# Swapping residues in a nanobody against RKP

The target was E3 ubiquitin-protein ligase RKP from Arabidopsis thaliana: KLHGDLDVSVSQREGISVVHHGVGPPIVGLEEFSICGDIRIVKPPLVLESLALFSSARANACIWKGKWMYEVALETSGIQQLGWATLACPFTDQKGVGDADDSYAFDGRRVSKWNKEAEPYGQSWVAGDVIGCCIDLNCDEIYFYRNGVSLGAAFTGIRKLGPGFGYYPAISLSQGERCELNFGAYPF

The starting nanobody, numbered sequentially rather than by an antibody scheme: QVQLQESGGGLVQAGGSLRLSCTTSGFYFKHYAMSWFRQAPGEEREFVGAISWSGGETYYADSVKGRFTISRDNAKNTFYLQMNSLKTEDTAVYYCAADRGLEYYHSDEYDYWGQGTQVTVSS

Predicted structure:
Amino acid sequence: KLHGDLDVSVSQREGISVVHHGVGPPIVGLEEFSICGDIRIVKPPLVLESLALFSSARANACIWKGKWMYEVALETSGIQQLGWATLACPFTDQKGVGDADDSYAFDGRRVSKWNKEAEPYGQSWVAGDVIGCCIDLNCDEIYFYRNGVSLGAAFTGIRKLGPGFGYYPAISLSQGERCELNFGAYPF
Amino acid sequence: QVQLQESGGGLVQAGGSLRLSCTTSGFYFKHYAMSWFRQAPGEEREFVGAISWSGGETYYADSVKGRFTISRDNAKNTFYLQMNSLKTEDTAVYYCAADRGLEYYHSDEYDYWGQGTQVTVSS
């Protein structure tokens, strides 16, 4: 069970996790035990490739207050659903990040944002792009960046969670999609 | 347990019409692009037409443009091919296919396939 705010940059610099608005290890990685589908993982750096038709994973840390950002460097440019999900959000071989009401995703192949339903959002992506995935739980917003340029707020009034349940970085990958995750281990 | 089931095929005279249906289950239909392909005996499988996951874009092979119309009903998990002004060269087994990717024309990129329904156009 996770509590408090986790600032990955602060955690690494000081060697101690600050556990006020999130919970997690000093160096954030994947929660490999709960992967849905089949993901090949290479570390370091943290590179994921989906071997199943559809796969989903979460980081091993979350927050319920404050701001957090992670980056995804796209090695392929197909369908990926990048964003944020609760621990309880169901991942199946057909549903991933953004397919339930407690998850939110950006998909730059279909140029859409997902929270149960799709709406147009953002820009198309290509291999080599770096996608910034941001959550601001002080303002209840989720927003994304492409190569350092804001795509605007994707979601406002996002579902609030109490202590003990937070939002995790979460991604879903179609078969053969590859990406590199940066949870703050190196500069953004 | 993904299933795609075509129906509506049969024998029709040249100039006539048929409507094919593809009923699906076992996958989250609204995320998938849907396509029709056809194959005549001794020939390679040929792209007929596709519709995007959202239904906002449609694509057709040149040989069927203006005669065939595709559509989808996400509430019923069903994908359709309306065939008008049929010609004897439209005789083939028609297959529906589903893909979460975006490569509409290339048959070996599709995730799931139906078993096909025969369409025979007589002169």

All structures and binding effects here were computed, not measured, so read them as predictions.

## Step 1: Tyr28Asp + His31Ser

Once Tyr28Asp + His31Ser was in the sequence, predicted affinity was far lower. In the binder's CDR1 loop, Tyr28 had rested against RKP's Lys95 and Asp99, while His31 had hydrogen-bonded to RKP's Asp99 and Arg110 and leaned on its Trp114.

The mutant could not be placed reliably. Serine was probably too small to replace histidine's ring, though neither swap was tested alone. The starting sequence remained the working design.

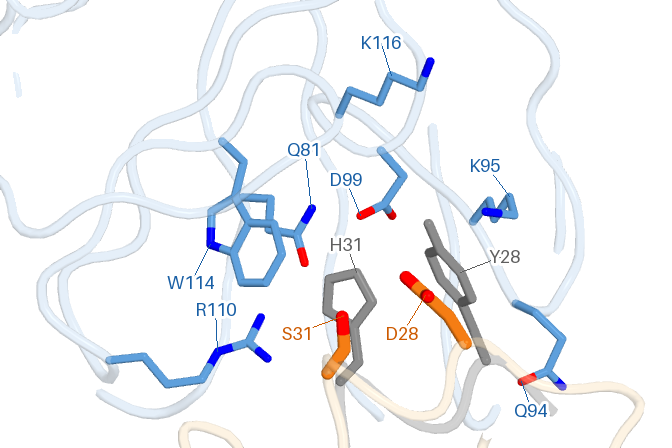
His31Ser and Tyr28Asp, with old side chains gray and new ones orange, near RKP's Gln94, Lys95, Asp99, Arg110 and Trp114 in blue. Here and below, any dashes link polar atoms that lie close in one sampled model; the text follows the consensus of the predictions, so the two can differ.

## Step 2: Met34Phe + Tyr59Asp + Asp99Glu

This trio was expected to improve binding, and it became the working design. The positions, in CDR1, CDR2 and CDR3 respectively, had no lasting contact with RKP before or after.

Elsewhere, binder Lys30 settled against RKP's Trp114, and binder Tyr32 against its Gln94. The swaps may have adjusted the loops indirectly, but none could be credited individually.

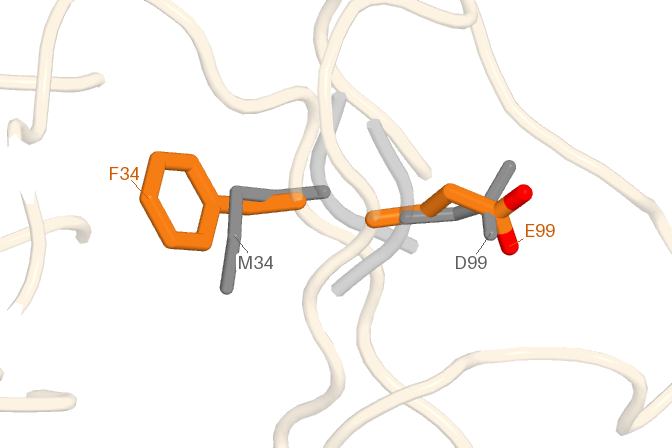
The binder's Met34Phe and Asp99Glu swaps.

## Step 3: Tyr28Asp + His106Ser

Honestly, Tyr28Asp + His106Ser looked like a wash in the predictions. Binder Asp28 kept the backbone hydrogen bond to RKP's Gln94 and added a salt bridge to its Lys95, but brought negative charge near its Asp99.

Binder Lys30 also lost its salt bridge to RKP's Glu117, so gains and losses may have cancelled. Position 106 in CDR3 held no stable contact either way. Neither swap was kept.

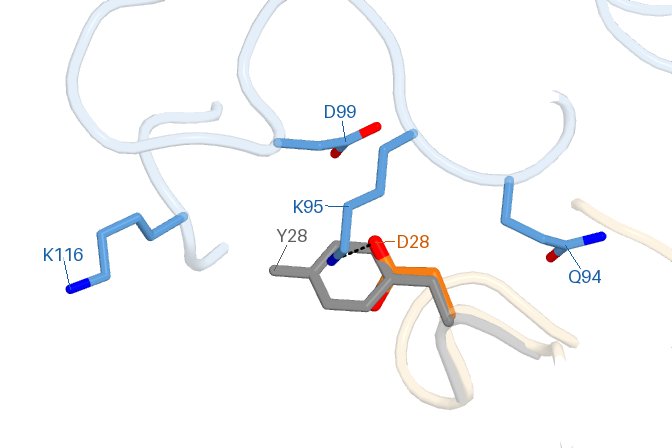
Tyr28Asp beside RKP's Gln94, Lys95, Asp99 and Lys116.

## Step 4: Tyr28Asp + Glu103Tyr

In the model, Tyr28Asp + Glu103Tyr appeared to leave the nanobody better at binding RKP. Asp28 again paired with RKP's Lys95, and binder Lys30 again lost its salt bridge. In CDR3, neither Glu103 nor its replacement consistently touched the target.

Since Asp28 had brought no net gain with a different partner, Tyr103 was the likelier contributor, though the contacts did not show why. Both swaps were carried forward.

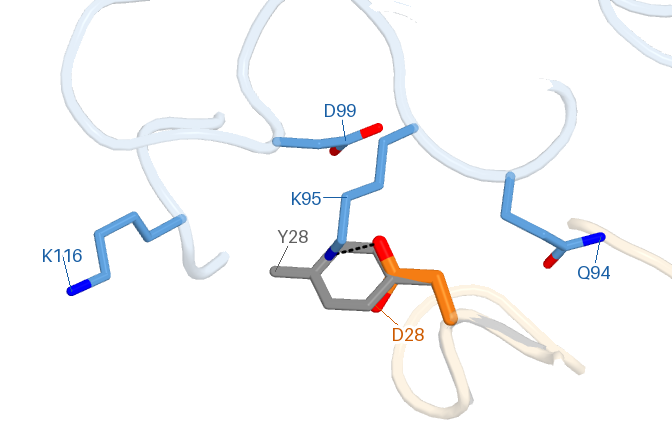
Tyr28Asp with RKP's Gln94, Lys95, Asp99 and Lys116.

## Step 5: Tyr103His + Asp108Ser

Next came Tyr103His + Asp108Ser, and the result was predicted to bind about as tightly as the working design. Neither CDR3 position engaged RKP, before or after. Binder Leu102 gained contact with RKP's Ile79, while binder Lys30 lost a hydrogen bond to the backbone of RKP's Lys116, perhaps an even trade. The pair was dropped.

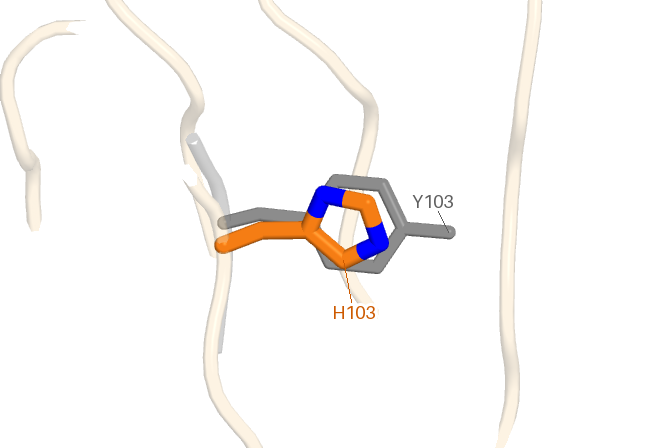
The binder's Tyr103His swap.

## Step 6: Tyr105Thr

With Tyr105Thr, modelled binding was essentially untouched. Neither the aromatic ring nor the smaller threonine held on to RKP from this CDR3 position. Binder Asp111 slipped off RKP's Leu53 at no evident cost, and the working design kept Tyr105.

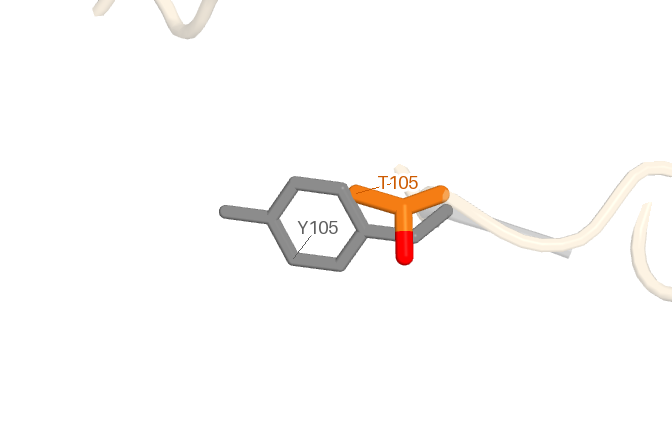
The binder's Tyr105Thr swap.

## Step 7: Asp59Tyr + Ser107Pro

Once Asp59Tyr + Ser107Pro was in place, computed affinity was slightly lower. The pair restored the original CDR2 tyrosine and put a proline in CDR3. Neither site had a persistent target contact in either form, leaving the small decline unexplained. Both swaps were set aside.

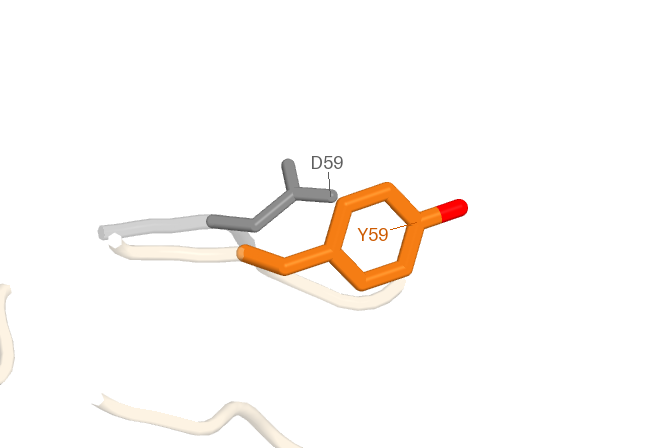
The binder's Asp59Tyr swap.

## Step 8: Trp53Gln

Trp53Gln was expected to weaken binding severely. The CDR2 tryptophan had nestled against RKP's Arg110, Trp114 and Ala118, and without it no trustworthy binding arrangement emerged.

A broad indole ring suits a surface made of an arginine, an aromatic ring and a methyl group. Smaller, polar glutamine presumably could not cover that patch. Trp53 stayed.

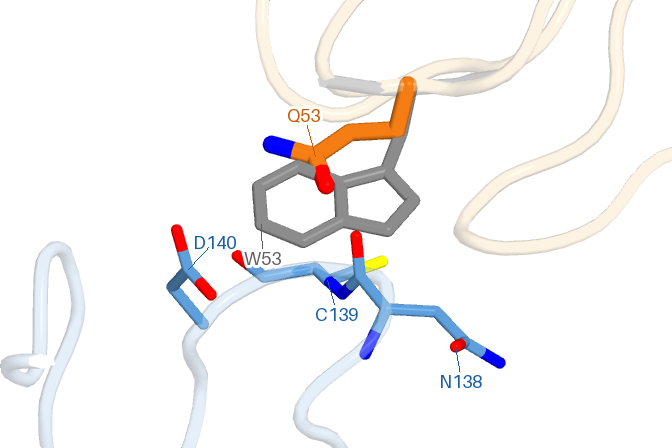
Trp53Gln, with the old binder laid onto the new pose, near RKP's Asn138, Cys139 and Asp140.

## Step 9: Glu99Asp + Ser107Pro

The Glu99Asp + Ser107Pro mutant looked like an improvement in the model and became the working design. Neither CDR3 site gripped RKP before or after, but binder Leu102 now reached RKP's Ile79.

Proline restricts the backbone and may have steadied the loop. It had also been part of step 7's slight decline, however, so the gain could have come from restoring binder Asp99 or from the combination.

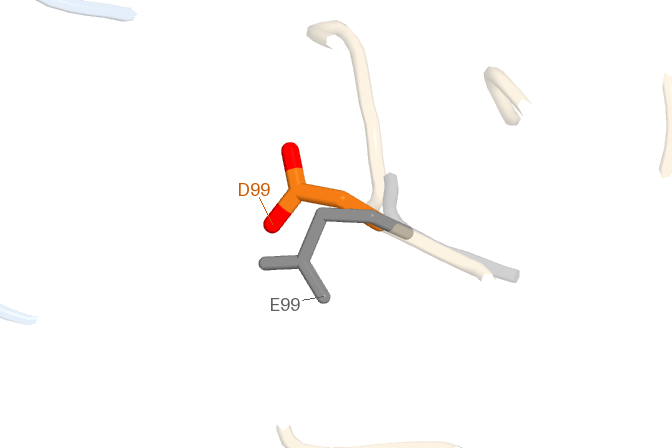
The binder's Glu99Asp swap.

## Step 10: Tyr105Thr + His106Ser + Glu109Arg

In the model, these swaps appeared to leave the nanobody no better or worse at binding. None of the old or new residues made lasting contact with RKP, which may be why this stretch of CDR3 tolerated two smaller side chains and a charge reversal. They were not adopted.

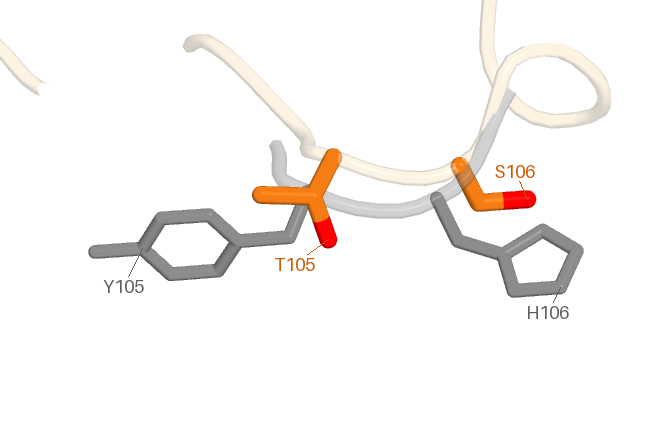
The binder's Tyr105Thr and His106Ser swaps.

## Step 11: Tyr103Lys

Tyr103Lys was evaluated alone and gave a far looser predicted binder than the working design. Neither residue touched RKP consistently, yet CDR1's contacts shifted. Binder Asp28 stopped packing against RKP's Gln94 and Lys95, and binder Tyr32 lost its packing against Gln94.

New contacts to that glutamine from binder Phe27 and Tyr112 apparently did not compensate. The effect seemed indirect, and Tyr103 stayed.

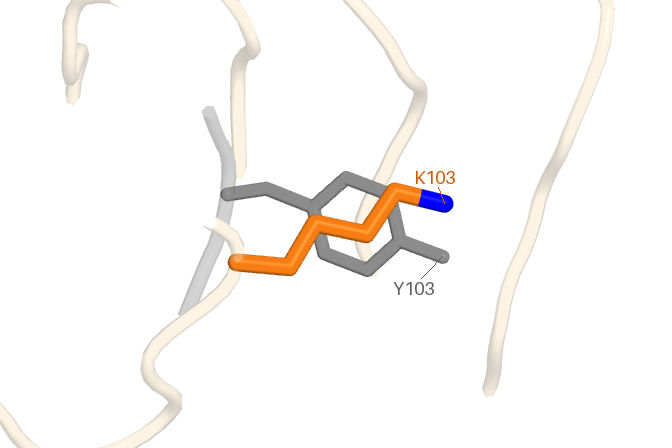
The binder's Tyr103Lys swap.

## Step 12: Tyr103Lys + Asp108Ser

With Tyr103Lys + Asp108Ser, predicted binding was about level with the working design. Neither site engaged RKP, CDR1 kept its packing, and binder Gln1 gained a hydrogen bond to RKP's Asp93.

Comparison with step 11 suggested that Ser108 offset the lysine's penalty, perhaps by changing charge interactions within CDR3. The working design was unchanged.

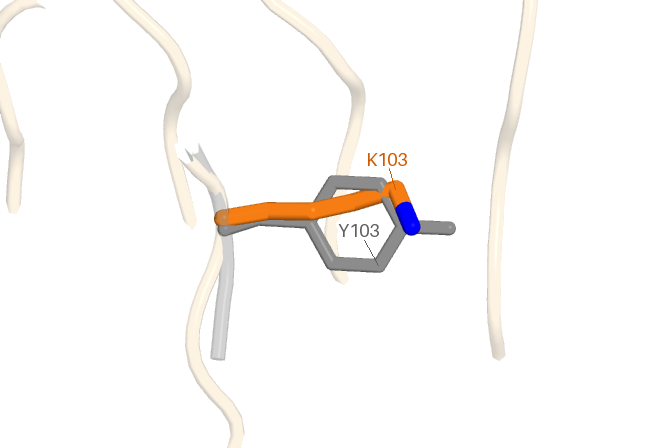
A close-up of Tyr103Lys in the binder.

## Step 13: Tyr105Thr

Once Tyr105Thr was in the sequence, this time alongside Pro107, predicted affinity was again about the same. Neither side chain had a stable hold on RKP, and no contacts changed elsewhere. The swap was left out.

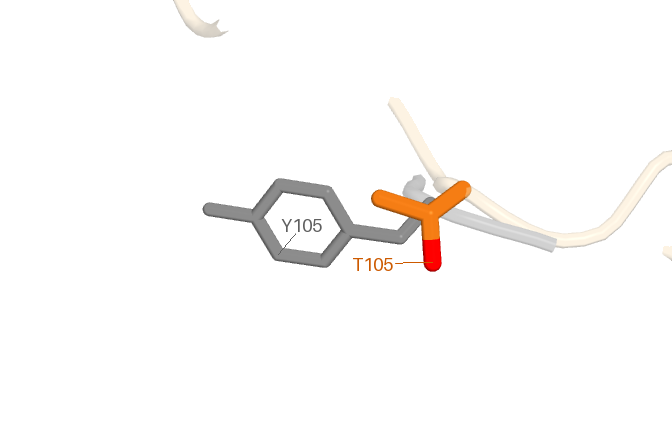
A close-up of Tyr105Thr in the binder.

## Step 14: Tyr103Glu + His106Ser

Tyr103Glu + His106Ser was expected to weaken binding. Binder Glu103 lay against RKP's Arg109 and formed a salt bridge, as it had in the starting design, while position 106 remained uninvolved.

Meanwhile, binder Asp28 lost its packing against RKP's Lys95, binder Arg100 its hydrogen bond to RKP's Gln81, and binder Leu102 its contact with RKP's Ile79. Those losses plausibly outweighed the new charge pair, and the swaps were discarded.

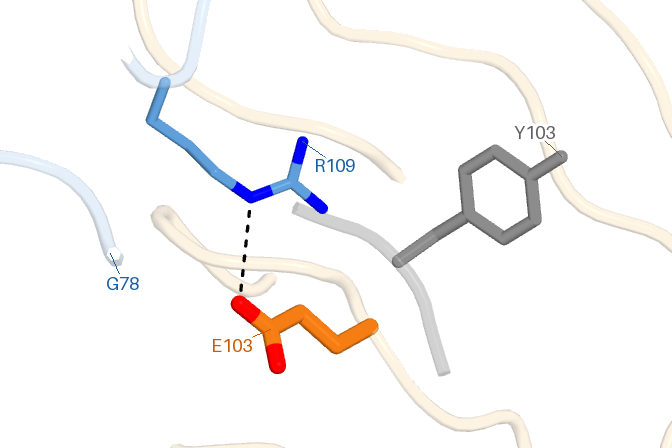
Tyr103Glu, with the old binder laid onto the new pose, near RKP's Gly78 and Arg109.

## The final design

The best design came from step 9 and was predicted to bind far better than the start. It carried Tyr28Asp + Met34Phe + Tyr59Asp + Glu103Tyr + Ser107Pro.

Its sequence: QVQLQESGGGLVQAGGSLRLSCTTSGFDFKHYAFSWFRQAPGEEREFVGAISWSGGETDYADSVKGRFTISRDNAKNTFYLQMNSLKTEDTAVYYCAADRGLYYYHPDEYDYWGQGTQVTVSS

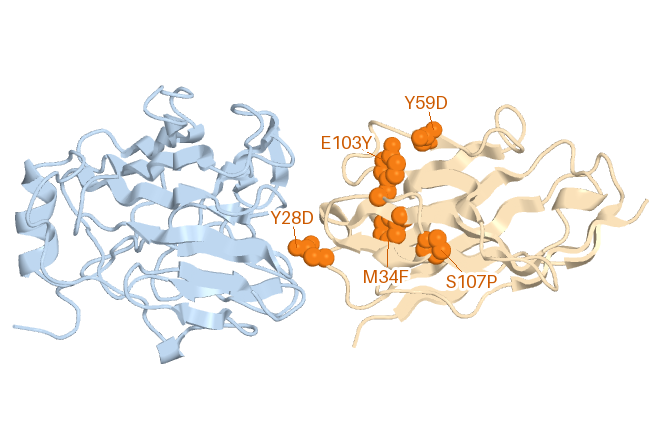
The final complex, with RKP pale blue, the binder pale orange and side chains that differ from the start as orange spheres.

## What RKP wants from a binder

The predictions favored a large aromatic at binder position 53, against RKP's Arg110, Trp114 and Ala118, and a hydrogen-bonding histidine at 31, reaching RKP's Asp99 and Arg110. Binder Tyr32 held RKP's Gln94, while position 28 accepted tyrosine or aspartate beside RKP's Lys95.

In CDR3, Arg100's long, charged side chain linked RKP's Phe54, Gln81, Gln94 and Asp99. The binder's hydrophobic Leu102 covered RKP's Ile79 and Arg109, and binder Asp111 and Tyr112 met RKP's Leu53.

Away from direct contact, the predictions favored binder Phe34, Asp59, Tyr103 and Pro107, each introduced with other swaps, and were indifferent to threonine at 105. They argued against Trp53Gln, Tyr28Asp + His31Ser, Tyr103Lys on its own, and gaining a salt bridge at the expense of contacts elsewhere.